# Editing a minibinder against a ferric uptake regulation protein

The target is the ferric uptake regulation protein from Desulfobulbaceae.

Target sequence: MIKQPLHQFEEFLSKQNLRLTGQRQLIVNAFLKHKGHISSEELYRKVQKTSPDIGFTTVYRTLKLLSEAGLATSKNFGNGYARFESTNQQEHHDHLICTKCGKIVEFVNDQIETLQNGIAQRHGFMVTDHTLDIYGICQDCK

Starting binder: MSDLEQLLKQTDRVFREAMREMARQQGISMDEVARRLRRDPAFFNAFGEVYDRKFEEARRRARRQ

Here is the predicted structure of the unmutated complex.
């Protein structure tokens, strides 16, 4: 099992002869352990359980730092906070998005991919990329 | 000063500048900007656009030096 994201970031810091503050390191560790997309608010709540004195703006600034360092990307799904994902998790995923609570379920389905490519081919398109976002109400919000 | 230390300081500086700009544009206090940033997703996203623009401006200035 490989600890690539956290190890990569620690190597990046070591090459720059730097260290983060304790709170920022806590935020980075929580972010890199999370699989998939996470909002600033979700990350804040997760970290606050361990460090109750952490401020939301510290979480925000840390995520922006990671983004500017190339270790995070962000996406706005149109129904809430922009969400962040570590760059080492850039496998293709389609999304189910709860419009009530913002829950995201990531999925890949080969039959959907085949249909999308078939449609593109029928219209003479060479597919270079796509996204599929499905909006609805999750089981917990029904 | 190392590249990451400079990035940390630049990130914090740009954040404060974005706070001030949003406060001015919205006619609200800096404390209210901080509260809305957490509690209002639309405000969060708008703030992010201001932040990103200011950060890119700061990056361009640094490259010219």
């Amino acid at each position: 099992m490989i600890k690539q994201p956290l190890h990569q970031f620690e190597e990046f810091l070591s090459k720059q002869n730097l260290r983060l503050t304790g709170q920022r390191q806590l935020i980075v560790n929580a972010f890199l352990k999370h699989k998939g997309h996470i909002s600033s608010e979700e990350l804040y709540r997760k970290v606050q359980k361990t460090s109750p004195d952490i401020g939301f703006t510290t979480v925000y600034r840390t995520l922006k730092l990671l983004s500017e360092a190339g270790l995070a990307t962000s996406k706005n799904f149109g129904n809430g906070y922009a969400r962040f994902e570590s760059t080492n998790q850039q496998e293709h995923h389609d999304h189910l998005i709860c419009t009530k609570c913002g829950k995201i379920v990531e999925f890949v389905n080969d039959q959907i991919e085949t249909l999308q490519n078939g449609i593109a081919q029928r219209h003479g398109f060479m597919v270079t990329d796509h996204t599929l976002d499905i909006y609805g109400i999750c089981q917990d919000c029904k | 000063m190392s590249d990451l230390e400079q990035l940390l300081k630049q990130t914090d500086r740009v954040f404060r500048e974005a706070m001030r700009e949003m406060a001015r544009q919205q006619g609200i206090s800096m404390d209210e900007v901080a509260r809305r940033l957490r509690r209002d997703p639309a405000f969060f996203n708008a703030f992010g656009e201001v932040y990103d623009r200011k950060f890119e401006e700061a990056r361009r200035r640094a490259r010219r030096q």

All structures and effects described here are computed predictions, and none has been confirmed by experiment.

Step 1. Ser2Leu, Phe15Leu and Pro41Arg made the modelled interaction much weaker, and the model could not place the binder reliably. Binder Ser2 had only grazed the target, but Phe15 had lain against target Thr57, Tyr60 and Arg61, and Pro41 against target Gly80 and Tyr81. Losing the aromatic ring or putting a long, charged chain beside that loop could each be responsible. The starting design stayed.

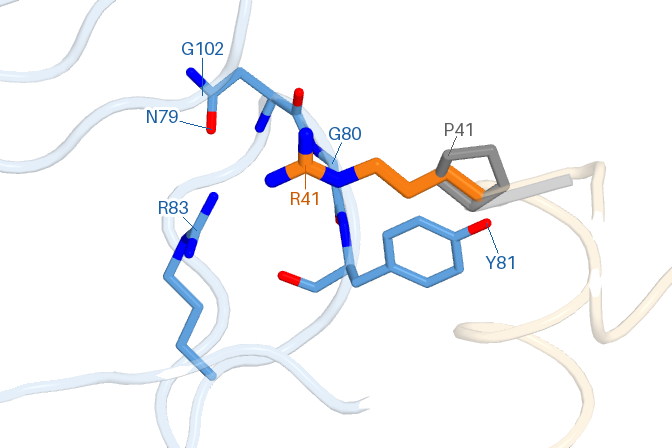
Pro41Arg, overlaid on the earlier pose near target Gly80 and Tyr81, with the old side chain gray, the new one orange and target residues blue. The close-ups each come from a single predicted structure, whose polar contacts are dashed; a bond that most other predictions lack is treated as absent in the text.

Step 2. With Glu5His, Phe15Gly and Asp52Ser, predicted affinity was far lower than at the start, and no dependable pose emerged. Glycine removes the binder's Phe15 ring and tends to destabilize helices, while serine cannot replace Asp52's salt bridge to target Lys64. Glu5 had touched target Leu18. The edits were dropped.

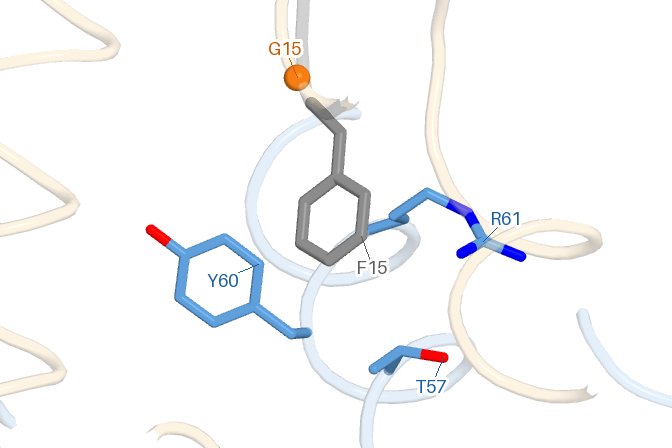
Phe15Gly, overlaid on the earlier pose beside target Thr57, Tyr60 and Arg61.

Step 3. Phe44Tyr, Gly48Asp and Tyr51Phe, all in the binder's third helix, came out ahead in the prediction. Binder Tyr44 kept the old ring's contacts with target Ser40, Phe56, Tyr60 and Tyr81 and added a hydrogen bond to Ser40. Where glycine had offered almost nothing, Asp48 hydrogen-bonded to target Tyr60 and formed a salt bridge with target Lys64. Phe51 reached that tyrosine as well as the lysine it already touched.

These gains apparently outweighed the loss of binder Leu37's contact with target Tyr60 and binder Asn45's bond to the target Ala82 backbone. No single edit can be credited, and all three were carried forward.

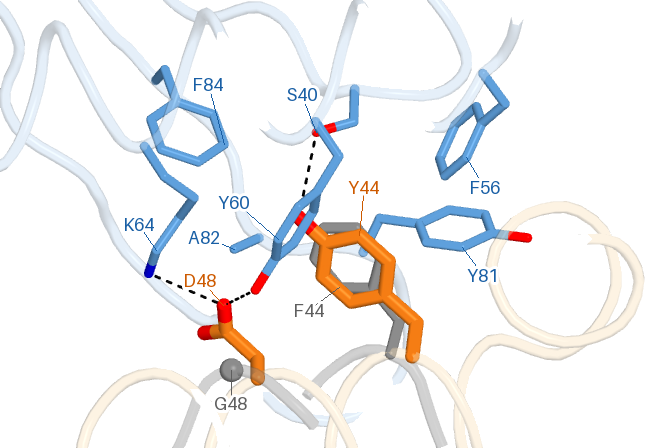
Phe44Tyr and Gly48Asp among target Ser40, Phe56, Tyr60, Lys64 and Tyr81.

Step 4. Leu4Phe, Phe47Trp and Arg59Met ranked far worse than the best design so far and were discarded. The pose became uncertain. Binder Leu4 had nestled against target Phe12, Leu13 and Leu18, and Phe47 against target Tyr60, so larger side chains may have crowded both sites. Methionine also lacks the charge for Arg59's salt bridge with target Glu68.

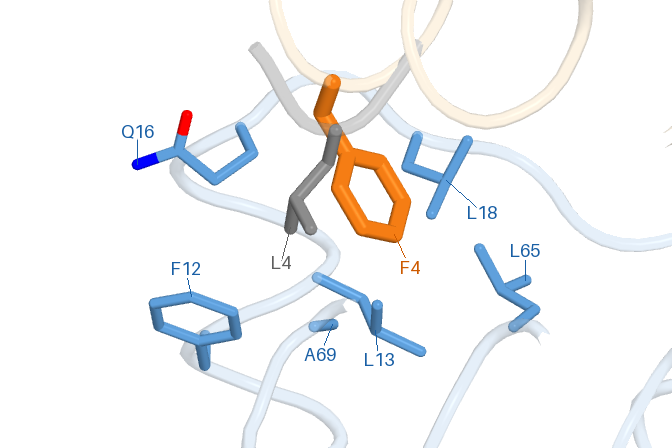
Leu4Phe, overlaid on the earlier pose near target Phe12, Leu13 and Leu18.

Step 5. Arg38Asn, Tyr44Arg and Phe47Val were expected to hurt badly and were not kept. No trustworthy complex was predicted. Binder Arg38 had stretched along target Tyr44 and Phe56, which asparagine may be too short to do. The other edits stripped the binder of two rings that had met target Tyr60, probably weakening the aromatic cluster there.

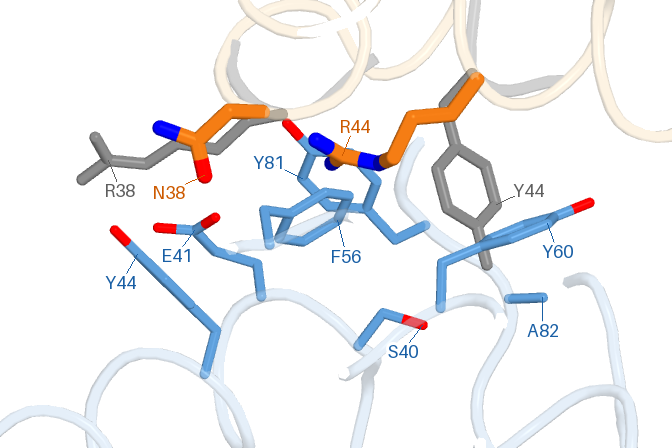
Tyr44Arg and Arg38Asn, overlaid on the earlier pose near target Ser40, Tyr44, Phe56 and Tyr60.

Step 6. Glu5Asp, Leu8Phe and Arg38Ala fell well behind in the prediction and were set aside. Binder Ala38 still touched target Phe56 and kept the backbone hydrogen bond to target Tyr81, but no longer reached target Tyr44. The shorter Asp5 let go of target Leu18, and binder Thr11 lost target Lys64. Phe8 added target Leu20 and Arg24 to its contact with Leu65, so touching more residues at one position did not ensure a better design.

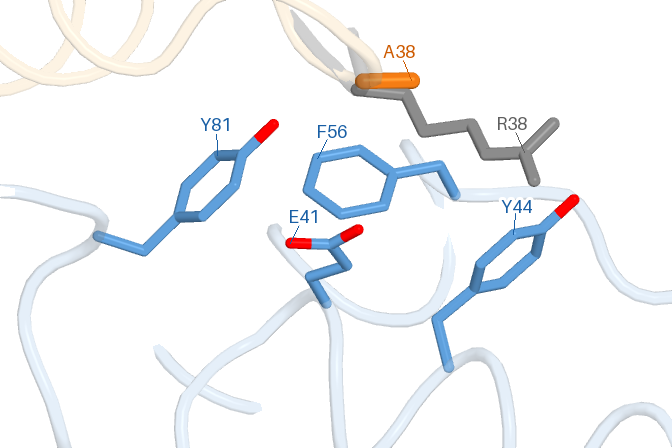
Arg38Ala beside target Glu41, Tyr44, Phe56 and Tyr81.

Step 7. Predicted affinity dropped steeply with Asp12Leu, Leu37Met and Arg39Tyr, leaving the best design so far unchanged. The binder's placement was unreliable. Its Asp12 had formed salt bridges with target Arg24 and Arg61, and leucine would leave those positive charges without their partner. That is a plausible cause, although Leu37 had also rested on target Phe56, and Arg39 had brushed target Tyr81.

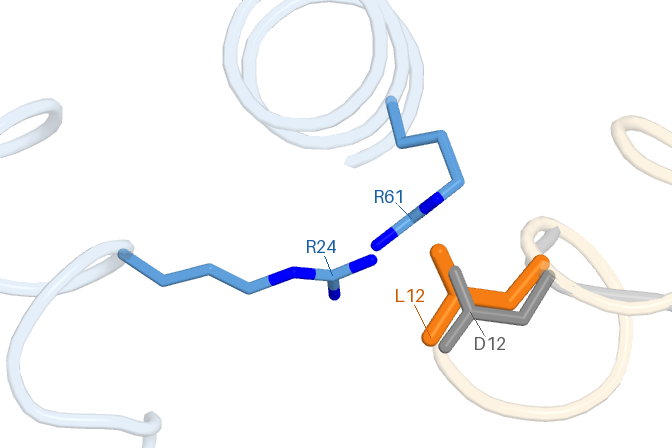
Asp12Leu, overlaid on the earlier pose next to target Arg24 and Arg61.

Step 8. Pro41Leu, Asn45Leu and Arg59His greatly weakened the modelled interaction, gave no clear pose and were dropped. Binder Pro41 had sat against target Gly80 and Tyr81, where leucine may fit poorly. A leucine side chain also cannot make the hydrogen bond that binder Asn45 by now made to target Asn76. Histidine, short and mostly neutral, is an unlikely substitute in Arg59's salt bridge with target Glu68.

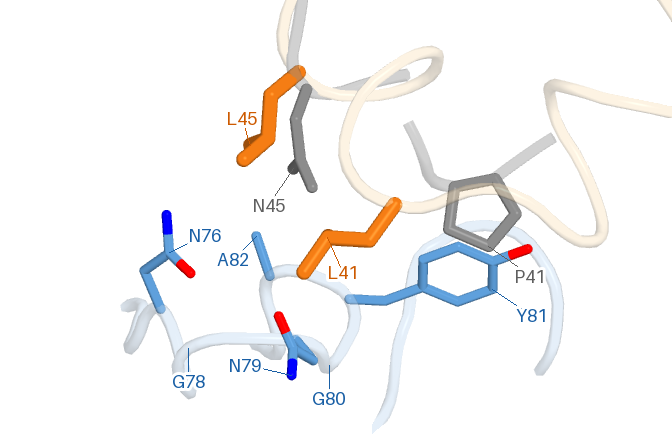
Pro41Leu and Asn45Leu by target Asn76, Gly80 and Tyr81.

Step 9. Gln10Met, Arg38Tyr and Asn45Gln raised predicted affinity. Binder Tyr38 retained arginine's contacts with target Tyr44 and Phe56 and the backbone bond to target Tyr81, and it also lay against target Glu41. A flat ring plausibly suits these aromatic neighbours. The longer Gln45 kept the bond to target Asn76 and reached target Gly78. Position 10 made no lasting contact before or after, so contacts reveal no role for it.

Elsewhere, binder Leu37 regained target Tyr60, and binder Tyr44 shifted its packing from target Ser40 to Ala82. Binder Thr11 and Pro41 lost target Lys64 and Gly80, respectively. With all three edits, this became the best design so far.

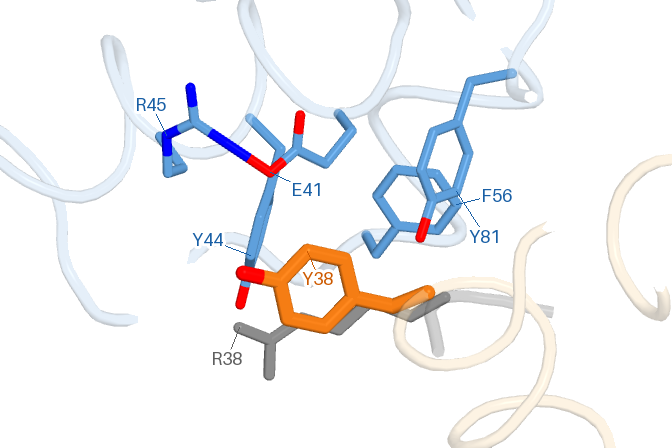
Arg38Tyr among target Glu41, Tyr44, Phe56 and Tyr81.

Step 10. Ser2Lys, Glu5Asp and Leu37Ala ranked much worse and were not adopted. Binder Leu37 had covered target Phe56 and Tyr60, whereas alanine only skimmed the surface. Asp5 again fell short of firm contact with target Leu18, and position 2 stayed marginal. Lost packing from the two shortened side chains is the likely explanation.

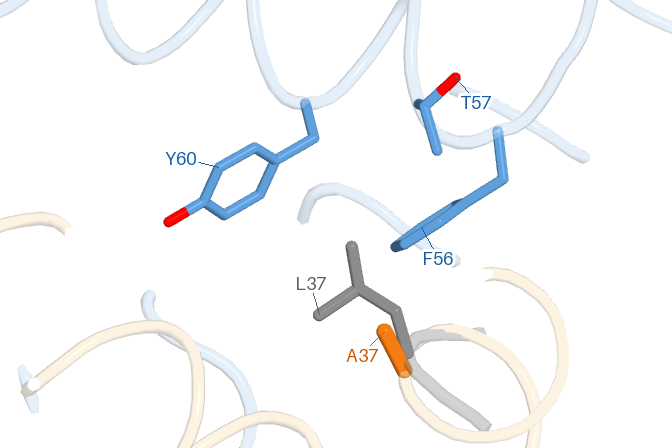
Leu37Ala near target Phe56, Thr57 and Tyr60.

Step 11. Leu7His, Pro41Ala and Phe55Tyr came out far behind in the prediction, with no reliable pose, and were discarded. Binder Leu7 had leaned on target Glu68 and Ala69, and Phe55 on the same glutamate. Both replacements are more polar, which may disturb that packing. Alanine also gives up the proline ring that had met target Tyr81.

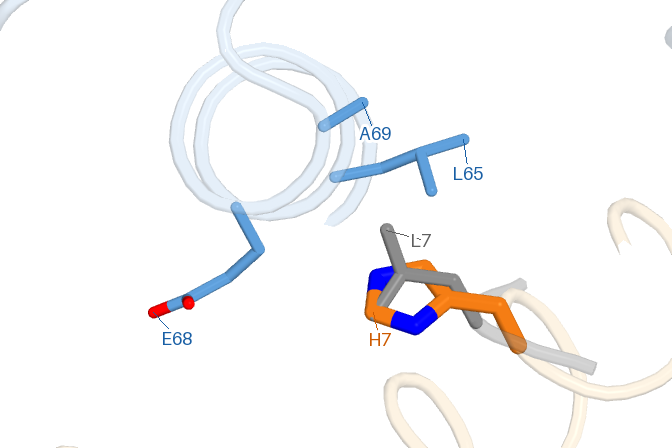
Leu7His, overlaid on the earlier pose near target Leu65, Glu68 and Ala69.

Step 12. Leu4Met, Tyr38Phe and Asp52Glu lowered predicted affinity sharply and were left behind. No convincing pose remained. Binder Leu4 had touched target Phe12, Leu18 and Leu65, Tyr38 had met target Glu41, Tyr44 and Phe56, and Asp52 had paired with target Lys64. Each edit largely preserves the chemistry, so the old contacts do not explain so large a loss.

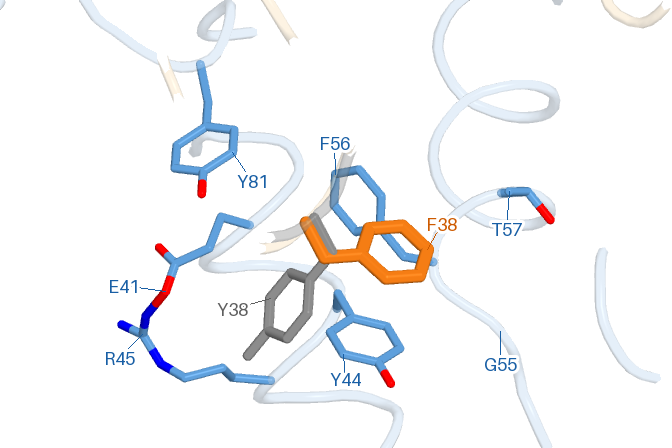
Tyr38Phe, overlaid on the earlier pose near target Glu41, Tyr44 and Phe56.

Step 13. The modelled interaction became far weaker with Ala34Ser, Tyr38Asp and Gln45Glu, and none was retained. The binder's position was left in doubt. Aspartate removes its Tyr38 ring and brings negative charge toward target Glu41, where repulsion is possible. Glu45 would lose the amide of the glutamine that had bonded to target Asn76. Binder Ala34 had scarcely met target Thr57.

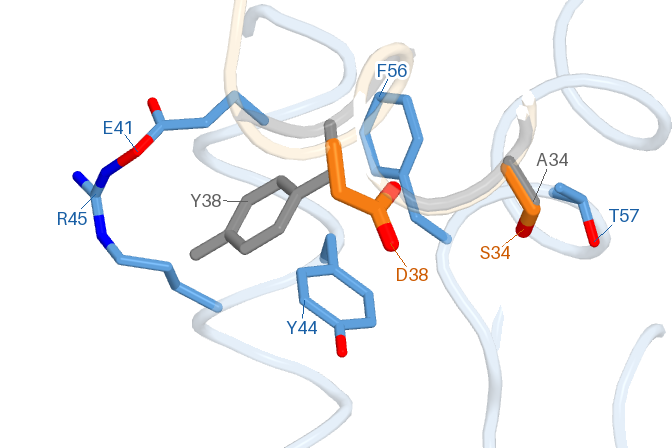
Tyr38Asp and Ala34Ser, overlaid on the earlier pose near target Glu41, Tyr44, Phe56 and Thr57.

Step 14. Ser2His, Thr11Trp and Asp52Glu were expected to hurt considerably and were dropped. The model found no credible arrangement. Binder Thr11 had sat against target Leu65, perhaps with too little room for tryptophan, while Ser2 was peripheral. Glu52 keeps the charge but might misalign the salt bridge to target Lys64, a possibility that neither this step nor step 12 isolates.

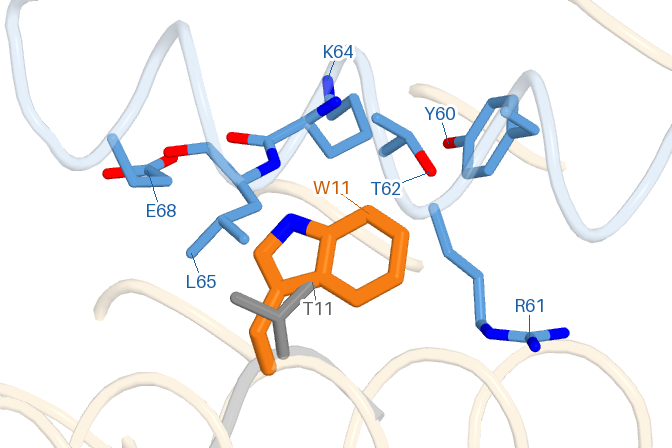
Thr11Trp, overlaid on the earlier pose near target Arg61, Lys64 and Leu65.

Step 15. Leu8Phe, Pro41Ala and Asp48Glu ranked far below the best design so far, which stayed in place. The pose was again uncertain. Binder Asp48 had hydrogen-bonded to target Tyr60 and Asn76 while pairing with Lys64, a network that a longer side chain could upset. The other edits, at binder sites facing target Leu65 and Tyr81, had each appeared in a poorly ranked variant already.

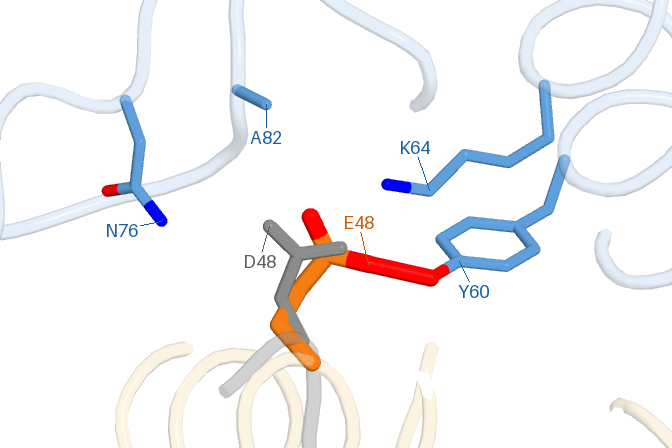
Asp48Glu among target Tyr60, Lys64, Asn76 and Ala82.

Step 16. Leu8Trp, Thr11Ile and Asp48Arg gave much lower predicted affinity and were not kept. Binder Trp8 spread beyond target Leu65 to Arg24, Arg61 and Thr62, and Ile11 added target Arg61 and Lys64. Arg48 still bonded to target Asn76, but the reversed charge ended the salt bridge with Lys64, and the bond to Tyr60 disappeared. Binder Leu7, Leu37 and Tyr44 also lost their links to target Ala69, Tyr60 and Ser40, respectively. The added bulk apparently could not compensate and may have displaced the binder.

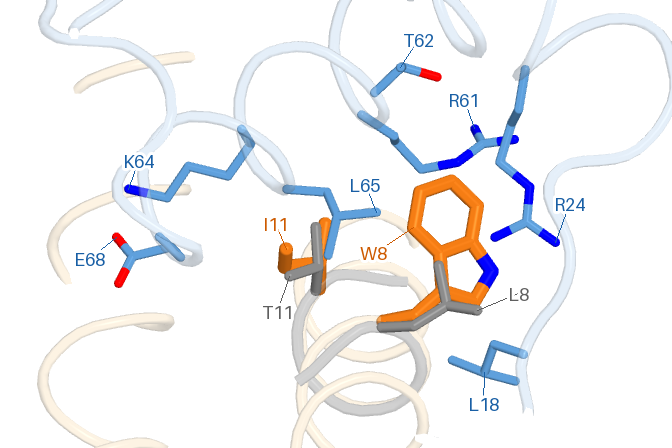
Leu8Trp and Thr11Ile near target Arg24, Arg61, Lys64 and Leu65.

The best design overall came from step 9 and carried Gln10Met, Arg38Tyr, Phe44Tyr, Asn45Gln, Gly48Asp and Tyr51Phe. It ranked far better than the start, with a confidently predicted interface.

Final binder: MSDLEQLLKMTDRVFREAMREMARQQGISMDEVARRLYRDPAFYQAFDEVFDRKFEEARRRARRQ

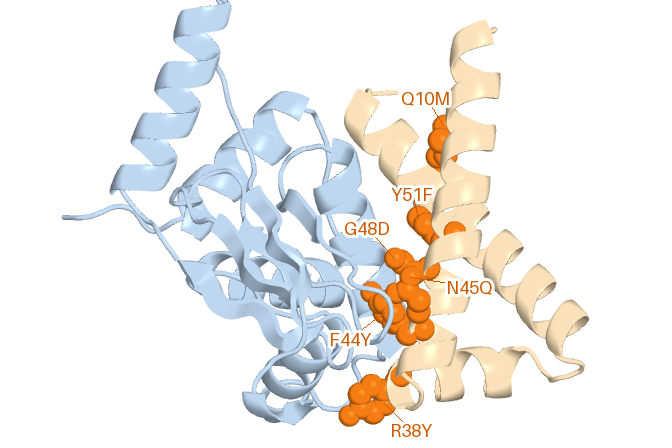
The final complex, with the target pale blue, the binder pale orange and side chains that differ from the start as orange spheres.

Because edits always came in groups, the preferences at individual positions are inferences. The predictions favor a binder that surrounds target Tyr60 with aromatic rings, from Phe15, Tyr44, Phe47 and Phe51. Binder Leu37, Tyr38 and Pro41 extend this cover across target Tyr44, Phe56 and Tyr81. On the first helix, they favor moderately sized Leu4, Leu7, Leu8 and Thr11 along the patch around target Leu65, with Glu5 long enough to reach target Leu18.

They also favor matched charges: binder Asp12 for target Arg24 and Arg61, Asp48 and Asp52 for target Lys64, and Arg59 for target Glu68. Hydrogen bonds complete the fit, from binder Tyr44 to target Ser40, from Gln45 and Asp48 to target Asn76, and from Asp48 to target Tyr60. The predictions argue against shrinking the side chains at binder positions 15, 37 and 38, adding large rings at 4, 8 or 11, replacing Pro41, or removing or reversing a paired charge.